Target, trimethylguanosine synthase from Methylomagnum ishizawai: MEMDLEGLYSLDLQALALELAERIRSPRVVDAFCGIGGAAIAFARRGKQVDAIELQASRLDMARRNAQRFGVEDRIHFLEGDCTEKLEPAADTAIYLDPPWGGPAYGKLEQFRLKDFSPDGATLLRQALAVSPEVLFKLPKNFDFADLQRISAPTAILRNEFRGNLEYYTAVFLRNGG

Starting minibinder, 72 residues: MKIKAYIFDADPDYYLIQINSFTFFVPKDGDFDRALEIITDDPEIRAELRELRRRVRESGGNAEFEQVFRRR

The two are predicted to dock like this:
């Protein structure tokens, strides 16, 4: 089995994903860019039903095997494909967006904005907000929070820290649907 | 359980809210009650945070509480 080093599920990332899962209100979650399954597994370990979407079949196969090792495969529905073609209206389903960023220049940007995700983060956010009352968007440490206002103001932004170190932010968007 | 919580008014657009080891940015002009749903499931803690926000808005400063909540 070949694991993508950028996609390897580390101990600190699993701990943060488990903490996030406890704050997701919906009983179902779409993990729109599931990679090798790290977040999807954490959501499933906290009792969520998960649709895990990944474009690359080899990464999705790894996600399935990883879910088996954690004993949660029965809570995860694995879907190969482009999430932009699979998002459908569902009031009981949160959407988790963790898209890859647009290339090796990420570390050289003074501020990261929605257009710097690949695919385009503004388009993704609009699509998710159109179909779900609960959207969570993982953001890098140098993200420009003002850029979210162009699309929608978040309800709250979580500062995700591990052992006192900032790792990333999660912007949470809640709409009518309680 | 013991809860130590703070609300800081040190950013022009956001309150900074700390609850024990967790940190949140909450838009000042947003829906605070919806933000509380993200922060905690406990309605008593939500009530205390609403009171803290009221105090911060009136004073323009920071506010905190430390309180033991009963388990049910």
């Amino acid at each position: 089995m070949e694991m993508d080093l950028e996609g390897l599920y580390s101990l600190d990332l699993q701990a943060l994903a488990l903490e996030l899962a406890e704050r997701i209100r919906s009983p179902r979650v779409v993990d729109a860019f599931c990679g090798i399954g790290g977040a999807a597994i954490a959501f499933a370990r906290r009792g969520k039903q998960v649709d895990a979407i990944e474009l690359q079949a080899s990464r999705l196969d790894m996600a399935r095997r990883n879910a088996q090792r954690f004993g949660v495969e029965d809570r995860i529905h694995f879907l190969e494909g482009d999430c932009t073609e699979k998002l459908e209206p569902a009031a009981d389903t949160a959407i988790y967006l963790d898209p890859p960023w647009g290339g090796p220049a990420y570390g050289k940007l003074e501020q990261f904005r929605l257009k710097d995700f690949s695919p385009d983060g503004a388009t993704l956010l609009r699509q998710a907000l159109a179909v779900s009352p609960e959207v969570l968007f993982k953001l890098p440490k140098n993200f420009d929070f003002a850029d979210l206002q162009r699309i929608s103001a978040p309800t709250a932004i979580l500062r995700n820290e591990f052992r006192g170190n900032l790792e990333y932010y999660t912007a949470v968007f809640l709409r009518n649907g309680g | 359980m013991k809860i130590k919580a703070y609300i800081f008014d040190a950013d022009p657009d956001y309150y900074l809210i700390q609850i024990n080891s967790f940190t949140f940015f909450v838009p000042k002009d947003g829906d605070f009650d919806r933000a509380l749903e993200i922060i905690t499931d406990d309605p008593e803690i939500r009530a205390e945070l609403r009171e803290l926000r009221r105090r911060v808005r009136e004073s323009g400063g920071n506010a905190e509480f430390e309180q033991v909540f009963r388990r049910r």

The site centred on a target strand running from Thr155 to Arg159, flanked by Tyr169, Val172 and Leu174 and by the helical residues Glu19, Arg23 and Phe145. In the starting design, the binder's third strand paired with this strand through backbone hydrogen bonds, from binder Thr23 to target Arg159 and from binder Phe25 to target Ile157. The binder's first helix lay against target Thr155, Val172 and Leu174.

All structures and effects described here were computed, and none was measured. Each mutant was built from, and compared with, the best design at that point, termed the template.

The sequence containing Ile38→Glu was predicted to bind the target far more loosely. Ile38, in the binder's first helix, had rested against target Thr155, Val172 and Leu174, whereas the mutant could not be placed reliably. The likely cause was the cost of burying a carboxylate against a largely nonpolar surface.

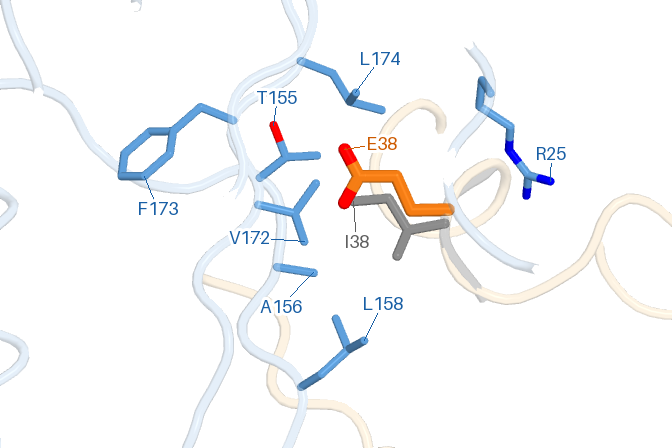
Ile38→Glu superposed on the template pose near target Thr155, Val172 and Leu174, with the old side chain in gray, the new in orange and target residues in blue. These views use one predicted model apiece and draw its polar contacts as dashes; the text goes by what most predictions agree on, which may be fewer bonds.

After Tyr14→Val/Phe25→Gly, modelled binding deteriorated sharply. Binder Tyr14 had covered target Phe145 and Ile157, and binder Phe25 had lain against target Arg159 and Tyr169. Without these rings, no dependable complex emerged. Glycine may also have loosened the pairing strand, but the substitutions were not tested separately.

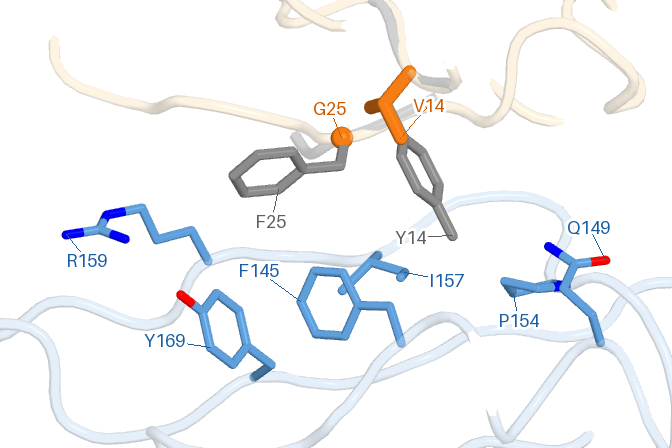
Tyr14→Val/Phe25→Gly superposed on the template pose, with target Phe145, Ile157, Arg159 and Tyr169.

In the predictions, Ala35→Tyr/Leu36→Gln/Thr40→Trp appeared to compromise binding severely. Of the original residues, only Ala35 had been in consistent contact with the target, at Thr155, and the mutant had no well-defined binding mode. A tyrosine ring may not have fitted where a methyl group had sat, although the other substitutions could have disturbed the binder's own fold.

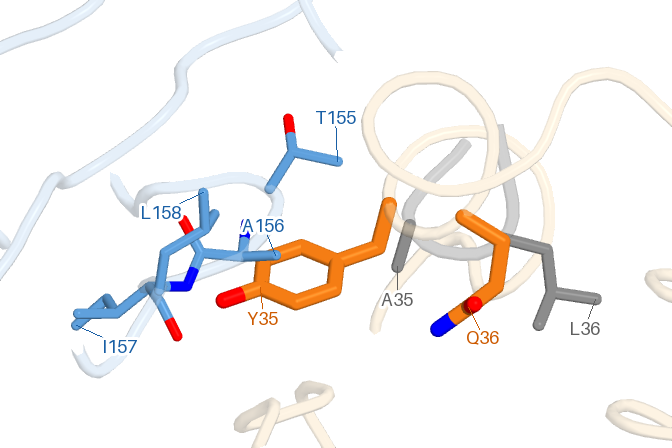
Ala35→Tyr/Leu36→Gln superposed on the template pose, beside target Thr155 to Leu158.

The predicted affinity of the Asp41→Leu mutant came out about even with that of the template. Neither side chain at this binder loop position engaged the target consistently, which probably explained why removing the charge mattered so little. The substitution was not retained.

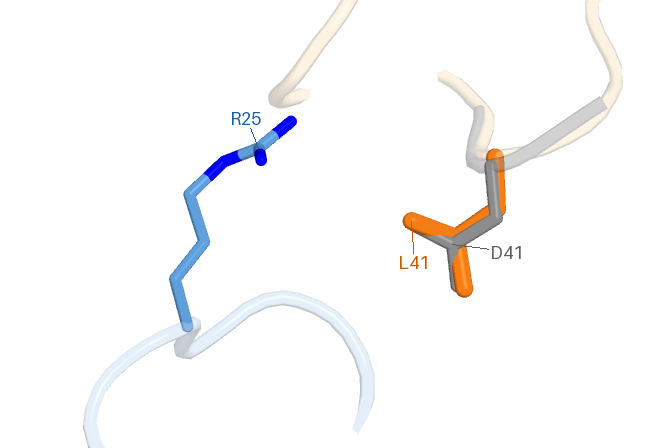
Asp41→Leu, shown with target Arg25.

Introducing Phe22→Tyr/Phe24→His greatly lowered the binder's computed affinity. On the pairing strand, Phe22 had leaned on target Glu19, and Phe24 on target Arg23 and Leu158, but the mutant's position was uncertain. Both replacements kept a ring while adding polarity, suggesting that at least one of these positions depended on nonpolar packing, to which even charged target residues can contribute through their methylene groups.

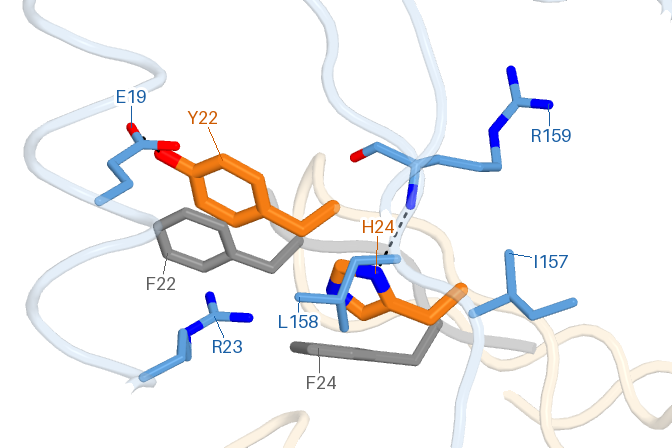
Phe22→Tyr/Phe24→His, with target Glu19, Arg23 and Leu158.

For Ala35→Lys, the prediction was much worse binding. Binder Ala35 had sat against target Thr155, and with lysine in its place no credible arrangement was found. This single substitution showed that the position was sensitive in its own right, presumably because a long, charged side chain had no room between helix and strand.

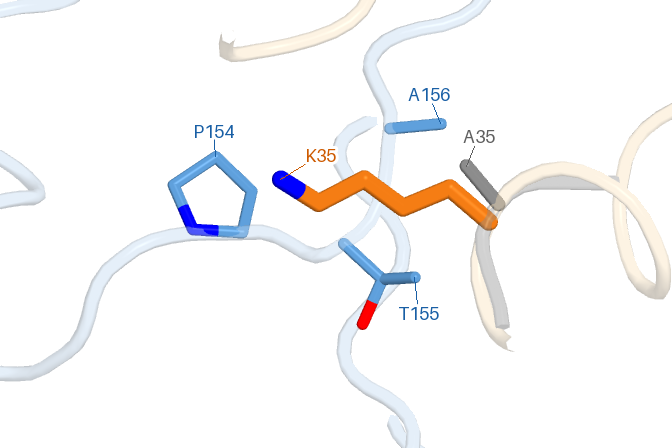
Ala35→Lys superposed on the template pose, near target Pro154, Thr155 and Ala156.

The sequence containing Thr23→Lys/Ile38→Phe was predicted to bind more tightly, and it became the template. Binder Lys23 preserved the backbone hydrogen bond and packing with target Arg159, and its longer, cationic side chain reached target Glu161 to form a salt bridge. Binder Phe38 still touched target Val172, but exchanged Thr155 and Leu174 for Leu20, Arg23 and Leu158, thereby spanning the target's sheet and helix. The backbone of binder Ile39 also gained a hydrogen bond to target Arg23. Either the charge pairing or the ring's reach could have produced the gain, and their shares could not be separated.

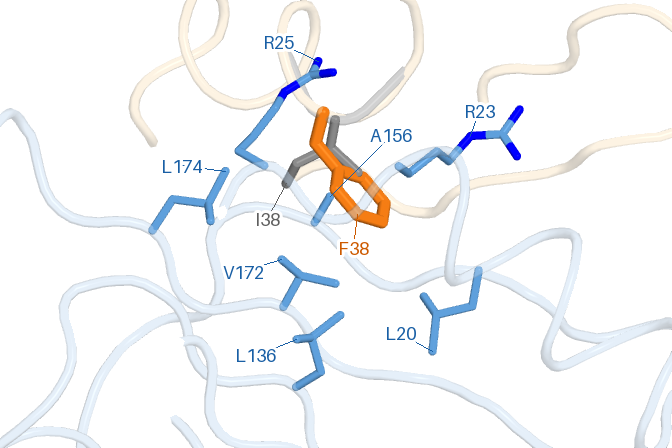
Ile38→Phe among target Leu20, Arg23, Val172 and Leu174.

After Ala35→Val, computed binding deteriorated markedly. Valine still met target Thr155, but binder Phe24 lost its contact with target Arg23, while binder Phe38 picked up target Leu174. These changes suggested that even a modestly larger side chain shifted the fit. The β-branching of valine also suits a helix less well than alanine does.

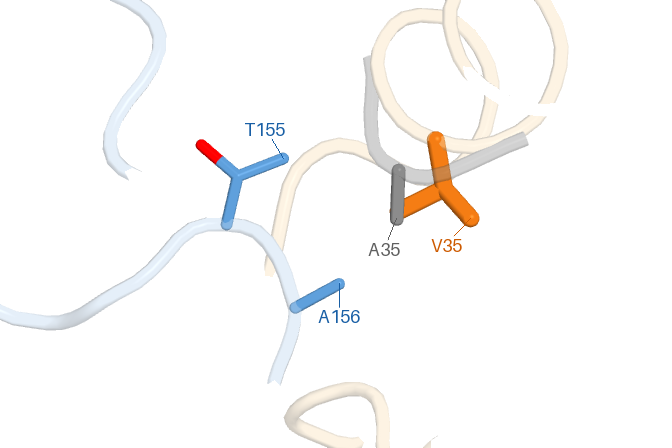
Ala35→Val beside target Thr155 and Ala156.

Arg34→Leu appeared to boost predicted binding and was carried forward. In the template, binder Arg34 had lain across target Thr155 and Leu174 and formed a hydrogen bond to target Asn176. Leucine gave up that bond, kept the packing and added contact with target Arg175. A compact hydrophobic side chain probably suited the surface around target Leu174 better than a flexible, charged one, whose hydrogen bond had to compete with water.

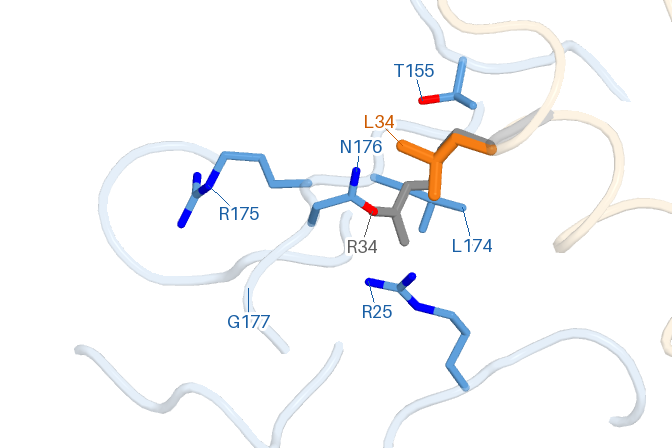
Arg34→Leu, with target Thr155, Leu174, Arg175 and Asn176.

Set against the template, the modelled affinity of the Asp9→Asn/Phe22→Met/Glu66→Ala mutant came out ahead, and all three substitutions were kept. Binder Met22 maintained the contact with target Glu19 and also reached target Leu158, perhaps because a flexible nonpolar chain could settle where a rigid ring could not. Binder positions 9 and 66 had no persistent target contact before or after. Each nevertheless lost a negative charge, so the gain could not be assigned to methionine alone.

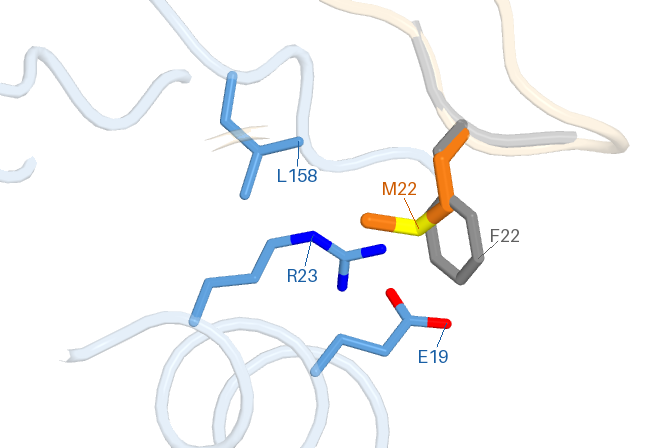
Phe22→Met, with target Glu19, Arg23 and Leu158.

Introducing Lys23→Phe/Pro27→Leu/Ala35→Arg lowered the expected affinity drastically, and the complex was no longer well defined. Phenylalanine could not replace the salt bridge from binder Lys23 to target Glu161, while binder Pro27 had only grazed target Pro154 to Ala156. Arginine put a large side chain where alanine had faced target Thr155. Given the earlier lysine and valine results, that alone might have sufficed, although this mutant did not isolate it.

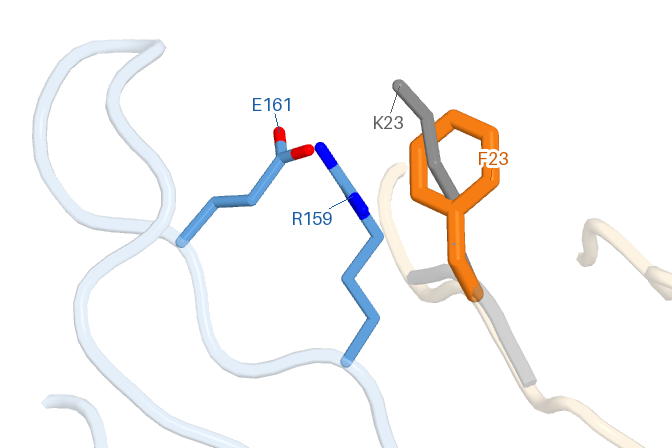
Lys23→Phe, with target Arg159 and Glu161.

For Met22→Lys/Phe38→Glu, the computed verdict was far worse binding. In the template, Met22 had contacted target Glu19 and Leu158, and Phe38 had contacted target Leu20, Arg23 and Val172. The mutant yielded no trustworthy placement, even though each new charge had an opposite one nearby on the target. Lost hydrophobic packing probably outweighed any such attraction, in keeping with the earlier glutamate at binder position 38.

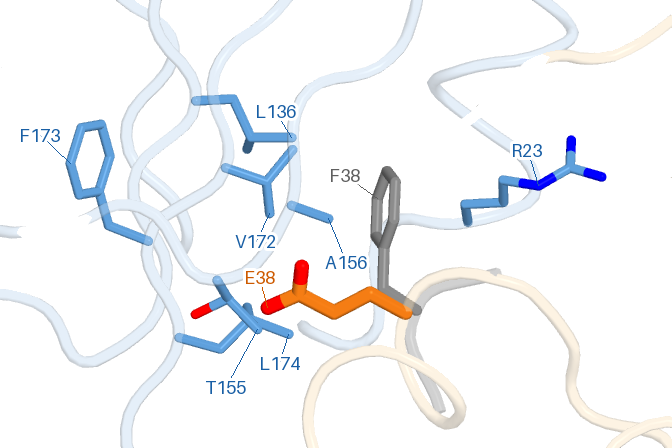
Phe38→Glu superposed on the template pose, near target Arg23, Val172 and Leu174.

The sequence containing Val56→Ala was predicted to bind with essentially unchanged tightness. This position lay in the binder's second helix, where neither residue made lasting contact with the target. The template kept its valine.

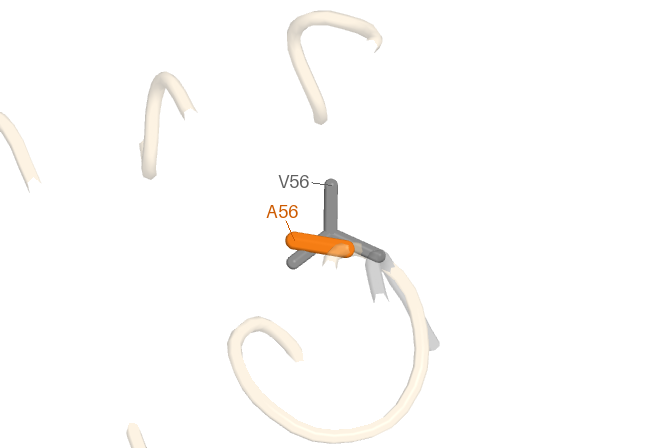
Val56→Ala, with no target residue near enough to be drawn.

After Val26→Phe/Phe38→Val, modelled binding deteriorated steeply. Binder position 26 only brushed target Thr155 with either side chain. Binder Val38 contacted target Ala156, Val172 and Leu174 but fell short of Leu20 and Arg23 on the target helix. Binder Ile39 lost its hydrogen bond to target Arg23, binder Met22 left target Glu19, and binder Lys23 came close to the like-charged target Arg159. A new salt bridge from binder Glu37 to target Arg25 evidently did not compensate. The pattern suggested a weakened hold on the target helix, although the added bulk at binder position 26 may also have contributed.

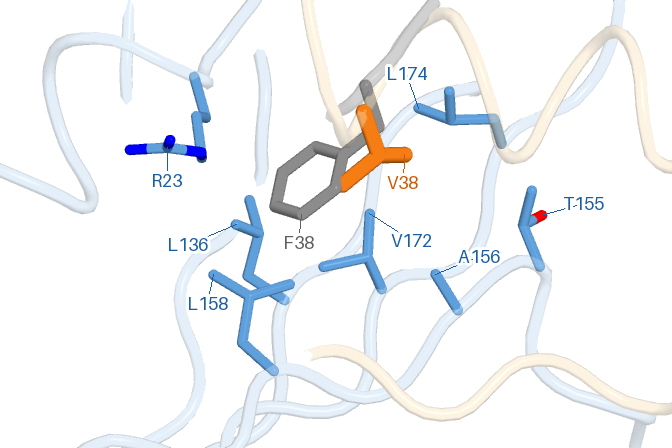
Phe38→Val, with target Arg23, Ala156, Val172 and Leu174.

Tyr14→Phe appeared to be neutral for predicted binding and was not adopted. Phenylalanine retained the contact with target Ile157 and added one with target Phe145, without evident benefit. The tyrosine hydroxyl therefore seemed dispensable, with either ring able to cover this nonpolar patch.

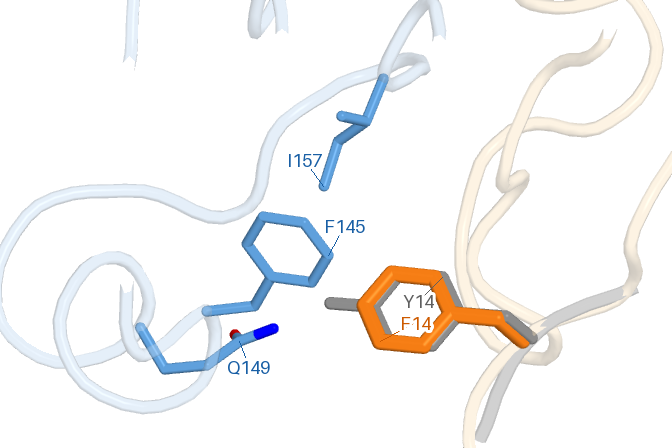
Tyr14→Phe, with target Phe145, Gln149 and Ile157.

The computed affinity of the Val56→Ala/Gln67→Glu mutant came out roughly level with that of the template, which was left unchanged. These positions, in the binder's second helix and fourth strand, formed no stable target contact in either design, consistent with their tolerance of a smaller side chain and an added charge.

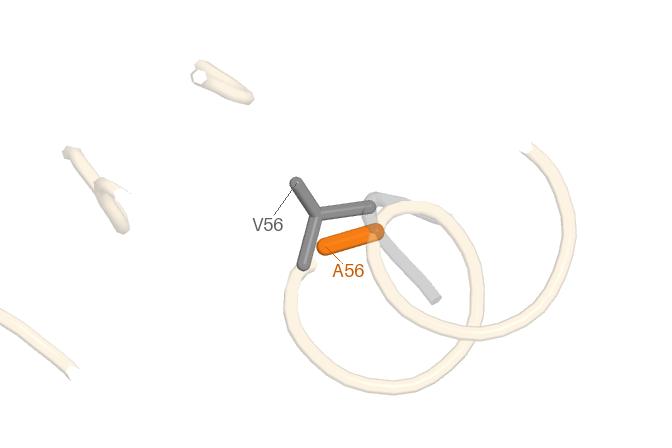
Val56→Ala in the double mutant, with no target residue within drawing distance.

Introducing Tyr14→Ala/Leu16→Tyr/Leu34→Ile greatly lowered the predicted affinity. Binder Ala14 no longer reached target Ile157, and binder Phe25 lost the packing against target Phe145 and Tyr169 that it had in the template. Binder position 16 remained only marginally in touch with target Arg159. Binder Ile34 kept target Thr155 and Leu174 and added Asn176, while binder Glu37 formed a salt bridge with target Arg25. Disruption of the aromatic packing around binder positions 14 and 25 was a plausible explanation, but no single substitution could be held responsible.

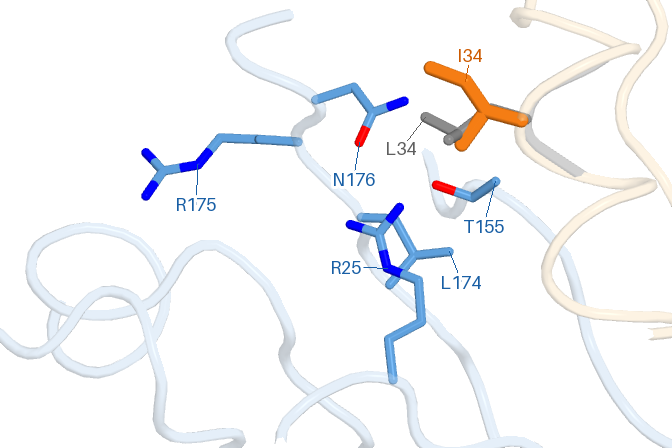
Leu34→Ile, with target Thr155, Leu174 and Asn176.

For Pro27→Arg/Leu34→Thr, the prediction was worse binding. Binder Arg27 reached target Gln149, whereas proline had only skimmed target Pro154 to Ala156. Binder Thr34 held on to target Thr155 and Leu174 and gained a hydrogen bond to target Asn176, and binder Glu37 again paired with target Arg25. These added contacts did not explain the decline. Threonine's lower hydrophobicity and helix propensity, or the loss of proline's rigidity, may have played a part.

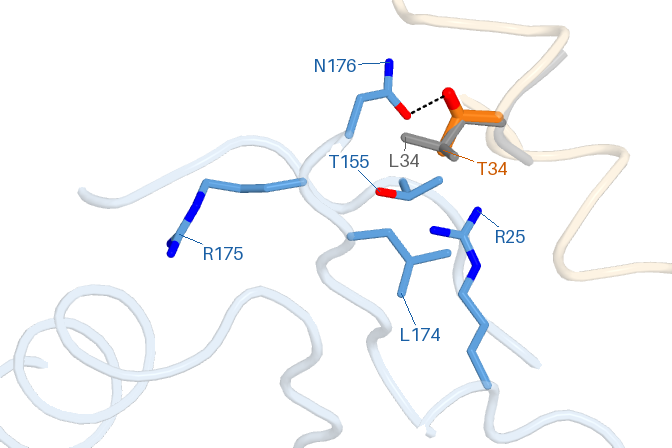
Leu34→Thr, with target Thr155, Leu174 and Asn176.

The best design overall carried Asp9→Asn/Phe22→Met/Thr23→Lys/Arg34→Leu/Ile38→Phe/Glu66→Ala. It was predicted to bind far better than the starting design, and its interface was modelled with confidence.

Final minibinder: MKIKAYIFNADPDYYLIQINSMKFFVPKDGDFDLALEFITDDPEIRAELRELRRRVRESGGNAEFAQVFRRR

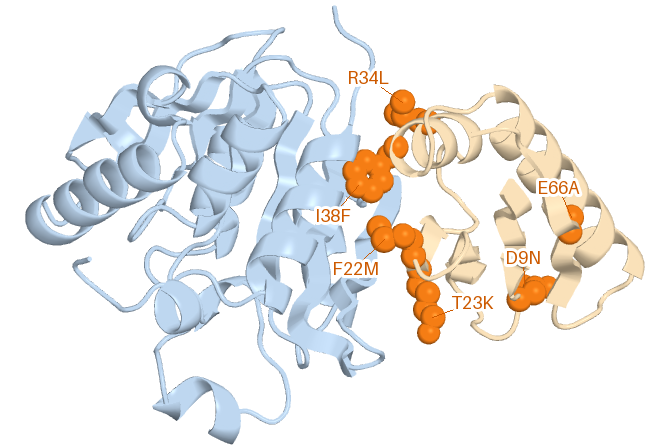
The whole final complex, with the target in pale blue, the binder in pale orange and the side chains that differ from the start as orange spheres.

Taken together, the predictions favored a binder that paired a strand with target Ile157 and Arg159 and surrounded that pairing with nonpolar side chains. On the binder's sheet, this meant methionine at 22 and phenylalanine at 24 against target Leu158, phenylalanine at 25 against target Phe145 and Tyr169, and tyrosine or phenylalanine at 14 over target Ile157, with lysine at 23 to meet target Glu161. On the binder's first helix, they favored leucine at 34 against target Leu174, alanine at 35 against target Thr155, and phenylalanine at 38 reaching from target Val172 to Leu20 and Arg23. The preferences at binder positions 34 and 35 were supported by single substitutions, whereas most others were inferred from combined ones. The changes to avoid were a side chain larger than alanine at 35 and a negative charge at 38 and, less certainly, smaller side chains at 14, 25 or 38 and more polar ones at 22, 24 or 34. Additional polar contacts at the rim of the site did not appear to make up for lost packing at its centre.